# Side-chain replacements in a minibinder against an Acaryochloris response regulator

The target was a response regulator receiver protein from Acaryochloris.

Target sequence: MANILIFEDDLILAESWHKTLSAQGHQVEHTTNVDTAMSKIYEGYLDIAFIDIFIQKNNQESLRGGILLISKINMLSLGYKPWLIAISGRSHDPSCSVLEIAKTVGADEYLKKPIDLEELIAAVERVTSAQVKEQ

Starting binder sequence: DEEDEFLIVLKIIVIIVEFLLKNKVQSKEELKKEVRSIMKDSKLSDPVAKEIMDFVDELYDVYSRQ

Folding the sequences together gives this model.
Amino acid sequence: MANILIFEDDLILAESWHKTLSAQGHQVEHTTNVDTAMSKIYEGYLDIAFIDIFIQKNNQESLRGGILLISKINMLSLGYKPWLIAISGRSHDPSCSVLEIAKTVGADEYLKKPIDLEELIAAVERVTSAQVKEQ
Amino acid sequence: DEEDEFLIVLKIIVIIVEFLLKNKVQSKEELKKEVRSIMKDSKLSDPVAKEIMDFVDELYDVYSRQ
């Protein structure tokens, strides 16, 4: 069981992920607001955050979405950090750089849409398995 | 590789984040001055340049509290 944040502006997709991960027994929160996401990070119990790099504003992708959130988390000195999984949308598929950019600003992993539900579950299992085997 | 404004913006963001991680920046004005210098030769529209400066404001607010 993991505490999971979903930062995603596609509400149909976010609802599908929320239902799938909740059915696996995880505690799942969803937001599209960077300040709300930061509040959850400050609470100190998140294991995983799925962060869509690109949040749309006025039908265009905005810098003040997932990249800003990842960058803010990277600036923190909290003594803990959730595992950050960056997600890139299909509408912006630049040649090769988005994954490396996401990792440089602080993401731990990268998943490119479309993400099937088995990939989503497997990503959570990889992270939680790594955390548990330290016991 | 196609040059597009979005990739240019992402590269600038990486430079800003790396600058903050590698340097002890003591004021928002210092950071904004550096960011304007980085953007000087970039072919960015005014709305996109403003979005970068808004990003810088928000990021510095977190940075300065650490």

All structures and binding outcomes here were predicted by a model rather than measured.

## Helix 1, helix 3 and the binder's tail

The first variant, V14T/Q66K, was expected to be a weaker binder than the start, which remained the working design. On helix 1, V14 had touched the target's I101 and T104, whereas the more polar threonine reached only T104. In the tail, K66 kept target M75 but lost glutamine's contact with L76 and its hydrogen bond to the S77 backbone. Either replacement could have been responsible.

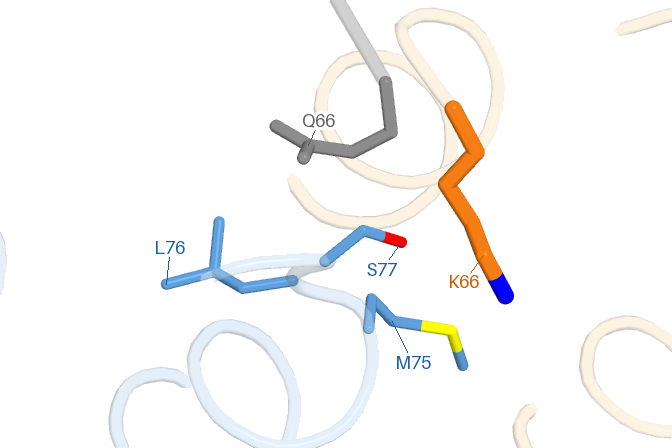
Q66K beside target M75, L76 and S77, with the old side chain gray, the new one orange and target residues blue. The close-ups each come from a single predicted structure, whose polar contacts are dashed; the description keeps to bonds found in a majority of the models.

Computed binding went down with L10V/E58D/L59I. V10 and I59 kept their predecessors' partners, but on helix 3 the shorter D58 held only the salt bridge to target R64, giving up K72 and L68. Glutamate's extra reach may have mattered, although binder L21 and F55 also lost contacts.

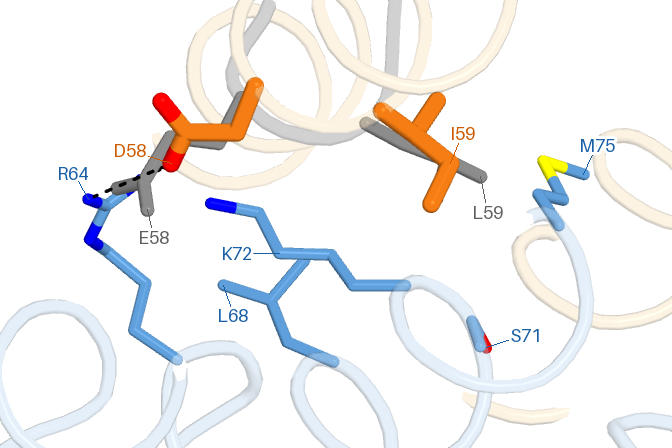
L59I and E58D near target R64, L68, S71, K72 and M75.

With V14A, computed binding went up, and this became the working design. Alanine still met target I101 and T104, while binder F6 gained target L63 and binder L10 gained target F54. The smaller side chain, which also favors helices, may have let helix 1 settle better against the surface.

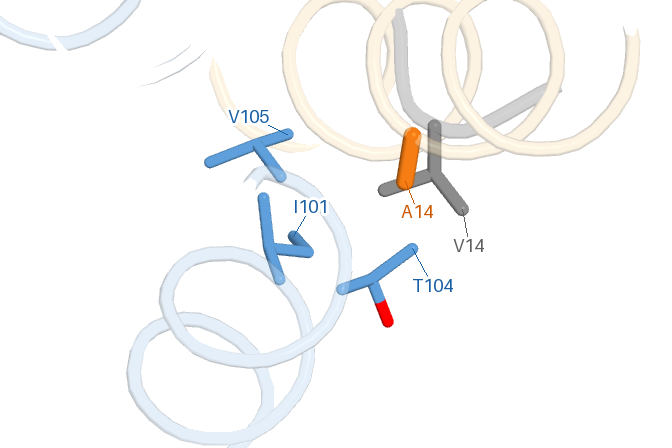
V14A facing target I101, T104 and V105.

F6L/I13L/Q66N was expected to be a much weaker binder. Early in helix 1, position 6 exchanged target E61 and L63 for F54 and H92, while L13 kept target I67 but also left L63. N66 touched target L76 and hydrogen-bonded to the backbone of M75 instead of S77. Uncovering the hydrophobic L63 was one possible cost.

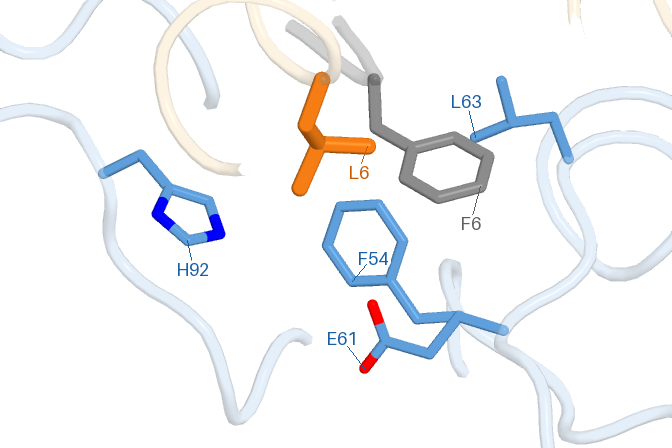
F6L among target F54, E61, L63 and H92.

## Contacts around target M75 and F54

L21K sent computed binding down. The helix 1 leucine had rested against target M75, whereas lysine only grazed N74 and M75, suggesting that a charged side chain was a poor substitute beside methionine.

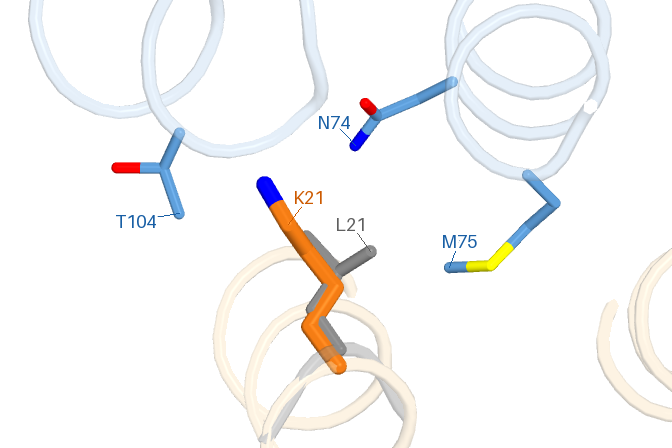
L21K near target N74, M75 and T104.

The L10M variant was expected to be a weaker binder. Methionine retained target F54 and I101 and added I67, while binder F6 lost target L63. This mixed exchange did not clearly explain the result.

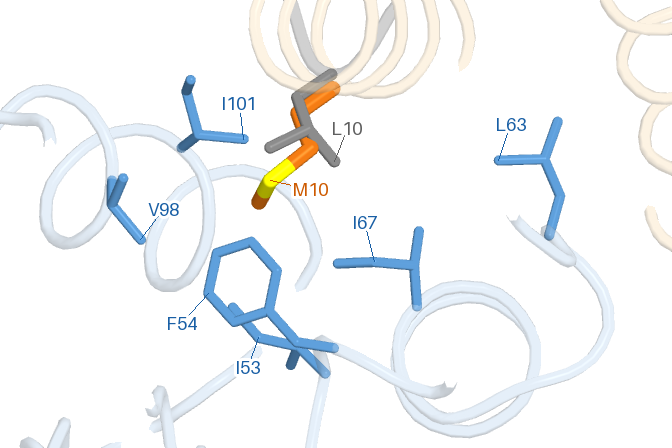
L10M among target F54, L63, I67 and I101.

For E51W/L59A, computed binding went down sharply. On helix 3, E51 had hydrogen-bonded to target S62, and L59 had lain against target S71, K72 and M75. The variant could not be placed reliably, so any harm from tryptophan's bulk or alanine's short reach remained conjecture.

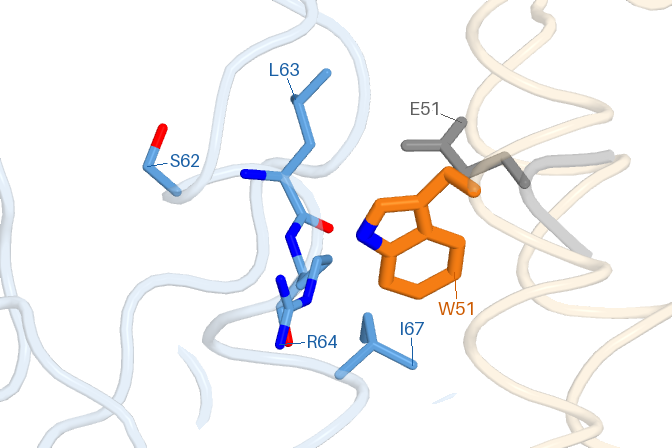
E51W beside target S62, L63, R64 and I67.

L21F/L59V took computed binding far down. F21 touched target N74 as well as M75, but V59 kept only M75, losing target S71 and K72, and binder F55 came away from target I67. Valine is shorter than leucine and less suited to helices, which may have loosened helix 3.

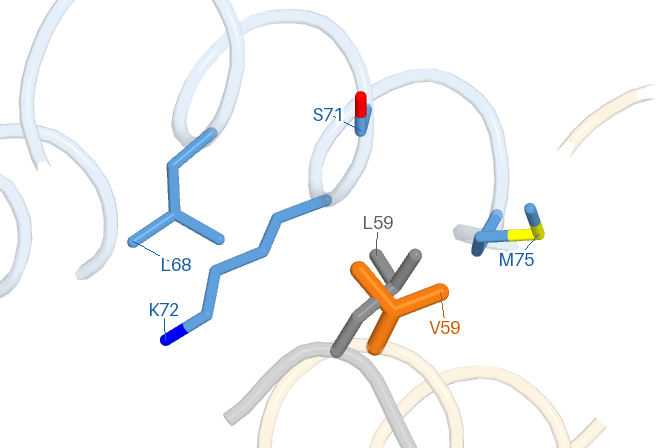
L59V facing target L68, S71, K72 and M75.

## Along helix 1 and its neighbors

F6M/L7M/E51Q was expected to be a stronger binder and was carried forward. M6 kept target E61 and traded L63 for F54 and R90. M7 settled against target S97 and V98, where leucine had only skimmed S97 and I101. Q51 lost the hydrogen bond to target S62 and just brushed L63, and binder E58 came near the like-charged target D35. The flexible methionines may have outweighed these apparent costs, but no replacement was tested alone.

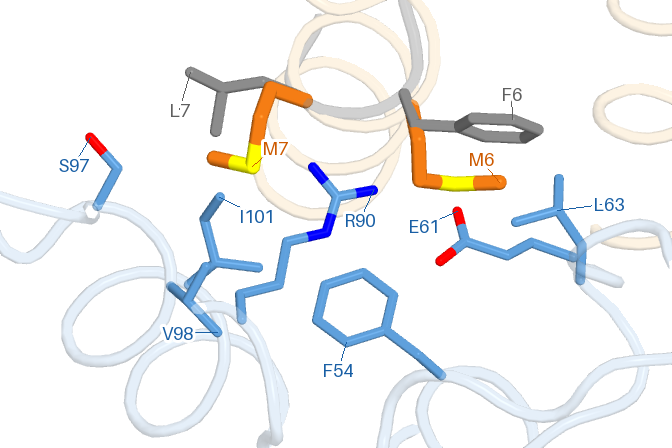
F6M and L7M near target F54, E61, R90, S97 and V98.

Computed binding went down steeply with K11Q/L21K. Position 11 made only marginal contact before and after, and binder M7 lost target S97. K21 kept target M75 and even hydrogen-bonded to N74, so the contacts did not account for so large a drop.

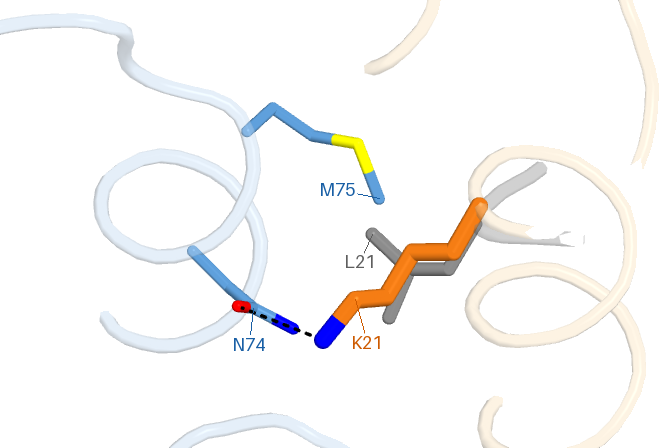
L21K beside target N74 and M75.

E2Y/L10M was expected to be a far weaker binder. E2, in the opening loop, had had no steady partner, while L10 had touched target F54, I67 and I101. With no dependable model of the new complex, the cause stayed unclear.

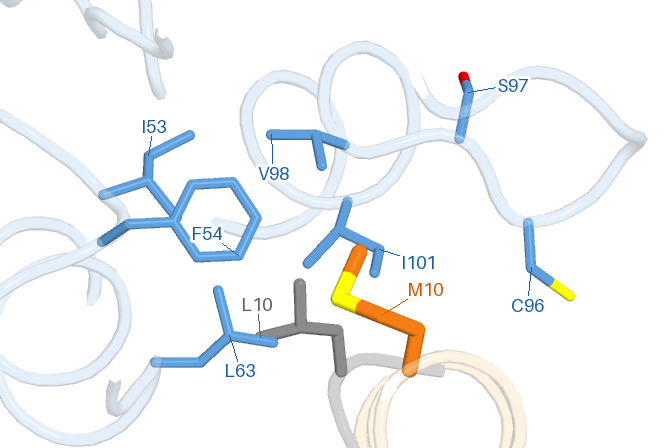
L10M near target I53, F54, V98 and I101.

With L10M/Y63K, computed binding went up, and both replacements entered the working design. M10 kept target F54, I67 and I101, and on helix 3, K63 touched target M75 as tyrosine had. Binder M6, K11 and V17 gained target L63, I101 and S71, respectively, while binder F55 and E58 lost some packing. Since L10M alone had lowered computed binding earlier, the gain may have depended on K63 or on the replacements adopted in between.

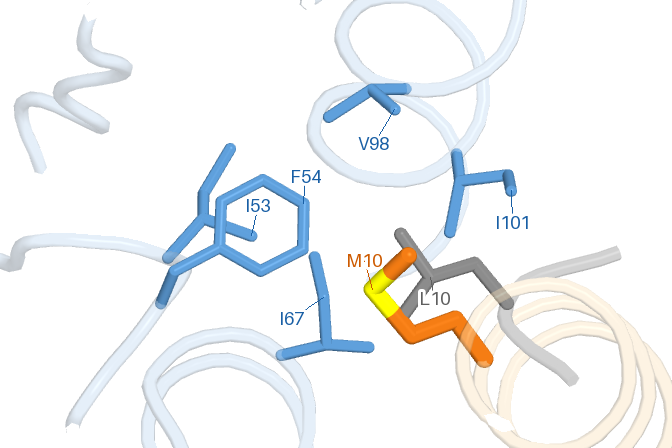
L10M among target F54, I67, V98 and I101.

## Around target R64 and K72

E58K/K63R drove computed binding far down. Binder E58 had formed salt bridges with target R64 and K72, and binder K63 had touched target M75. No reliable arrangement emerged for the variant, but a lysine between two positive side chains would plausibly have been repelled.

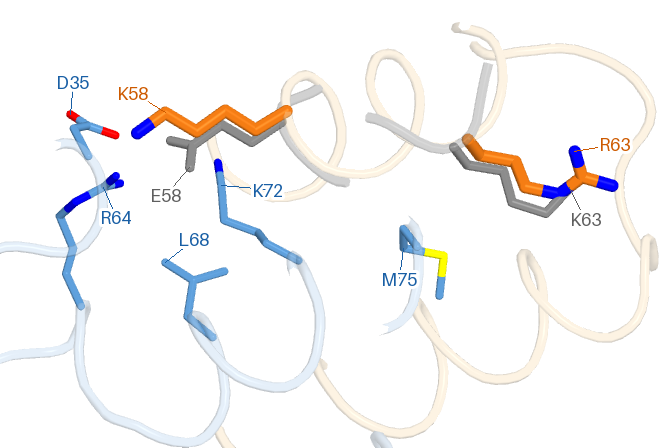
E58K and K63R laid onto the earlier design's pose, near target D35, R64, K72 and M75.

M6L/Q51R/E58N was expected to be a much weaker binder, and its position on the target was uncertain. M6 had touched target F54, E61 and L63, and Q51 had also met L63. Neutral N58 could not reproduce glutamate's salt bridges, and R51 may have added unwelcome positive charge near target R64.

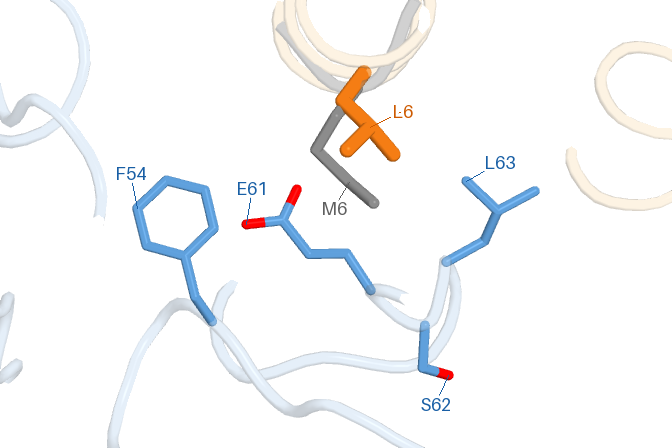
M6L laid onto the earlier design's pose, beside target F54, E61, S62 and L63.

## The target helices bearing M75 and T104

When L21K was tried alone on this working design, computed binding went down sharply. Leucine's packing against target M75 again gave way to a glancing touch on N74 and M75, consistent with a preference for leucine's nonpolar tip.

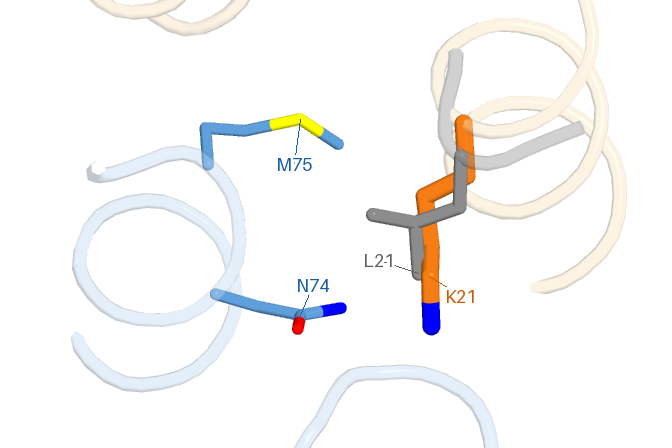
L21K facing target N74 and M75.

L59V by itself was expected to give a far weaker binder. Leucine had spanned target L68, S71 and K72, but valine scarcely reached K72. Binder M6 and K11 also lost contacts while M10 and F55 gained others, suggesting that the shortening had shifted the wider interface.

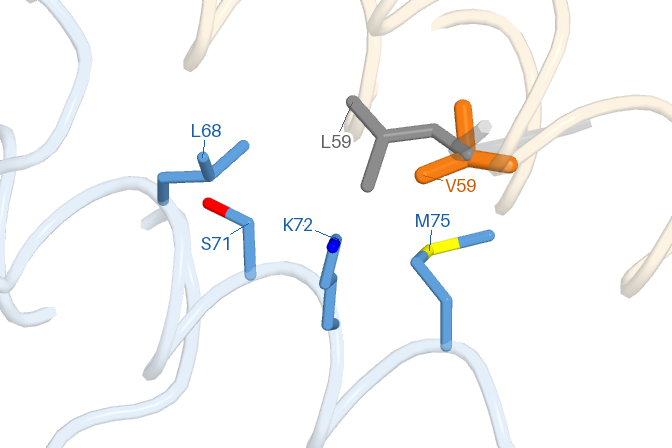
L59V beside target L68, S71, K72 and M75.

Computed binding went far down for D1S/K32R/L59V. Neither position 1 in the opening loop nor position 32 on helix 2 had a steady partner before or after. V59 exchanged target L68, S71 and K72 for M75 and, given its effect alone, was the likely cause.

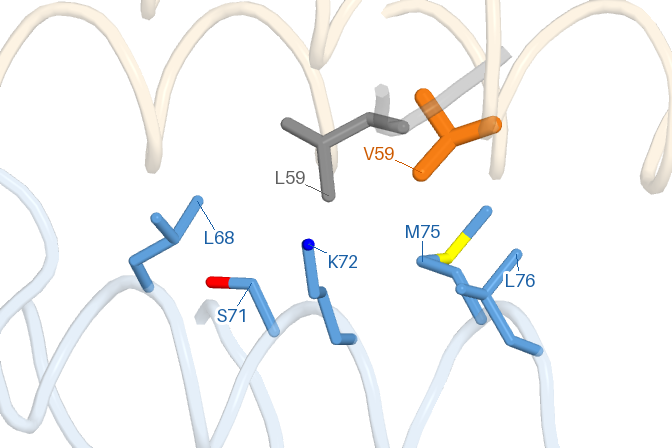
L59V near target L68, S71, K72, M75 and L76.

V9A/E18K left computed binding about level and was not adopted. On helix 1, A9 largely withdrew from target L63, and K18 touched target T104 as glutamate had. Both positions appeared tolerant, unless opposing effects had cancelled.

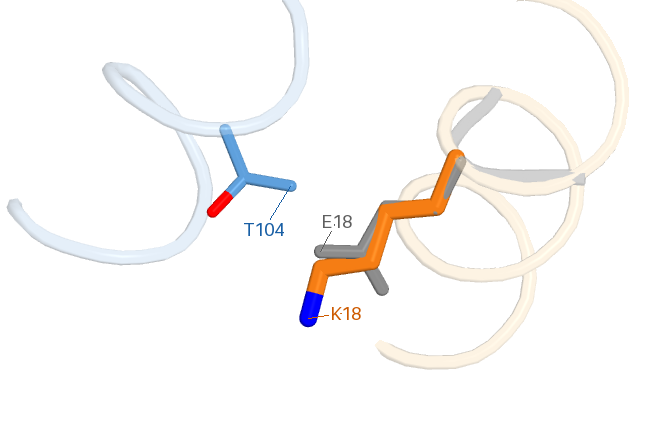
E18K beside target T104.

E2Y/L21K/L59V was expected to be a weaker binder. Y2 made a new hydrogen bond to target E61, and K21 hydrogen-bonded to target N74 while keeping M75. V59 again left target L68, S71 and K72 for M75. The drop was milder than for L21K or L59V alone on this design, so the added hydrogen bonds may have partly compensated.

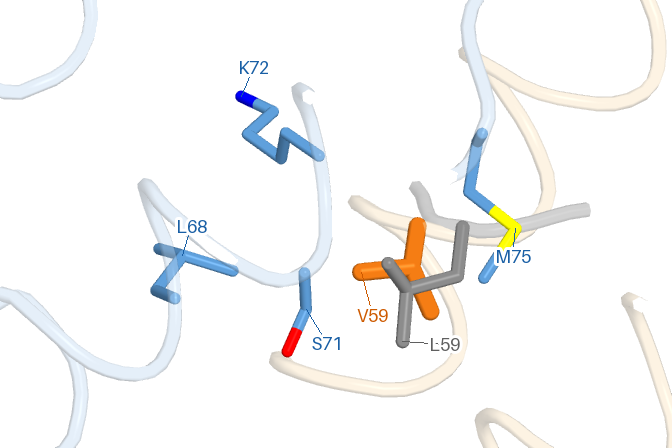
L59V among target L68, S71, K72 and M75.

## The whole interface

The best design carried F6M/L7M/L10M/V14A/E51Q/Y63K and was expected to be a much stronger binder than the start.

Final sequence: DEEDEMMIVMKIIAIIVEFLLKNKVQSKEELKKEVRSIMKDSKLSDPVAKQIMDFVDELYDVKSRQ

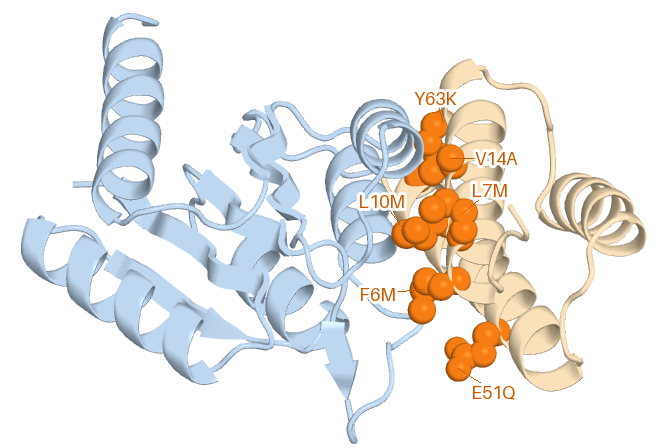
The final complex, with the target pale blue, the binder pale orange and side chains that differ from the start as orange spheres.

The predictions favored a largely hydrophobic face built from helices 1 and 3. On helix 1, that meant a small alanine at 14 beside target T104 and a leucine at 21 against target M75. Flexible methionines at 6, 7 and 10 covered target F54, L63, I67, V98 and I101, although they were favored only in combination with other replacements. On helix 3, the predictions favored leucine at 59, reaching target L68, S71 and K72, and glutamate at 58, bridging target R64 and K72.

The clearest things to avoid were lysine at binder position 21 and valine at 59, each of which lowered computed binding alone. Shortening, neutralizing or reversing the charge of binder E58 also accompanied predicted losses, though always alongside other replacements.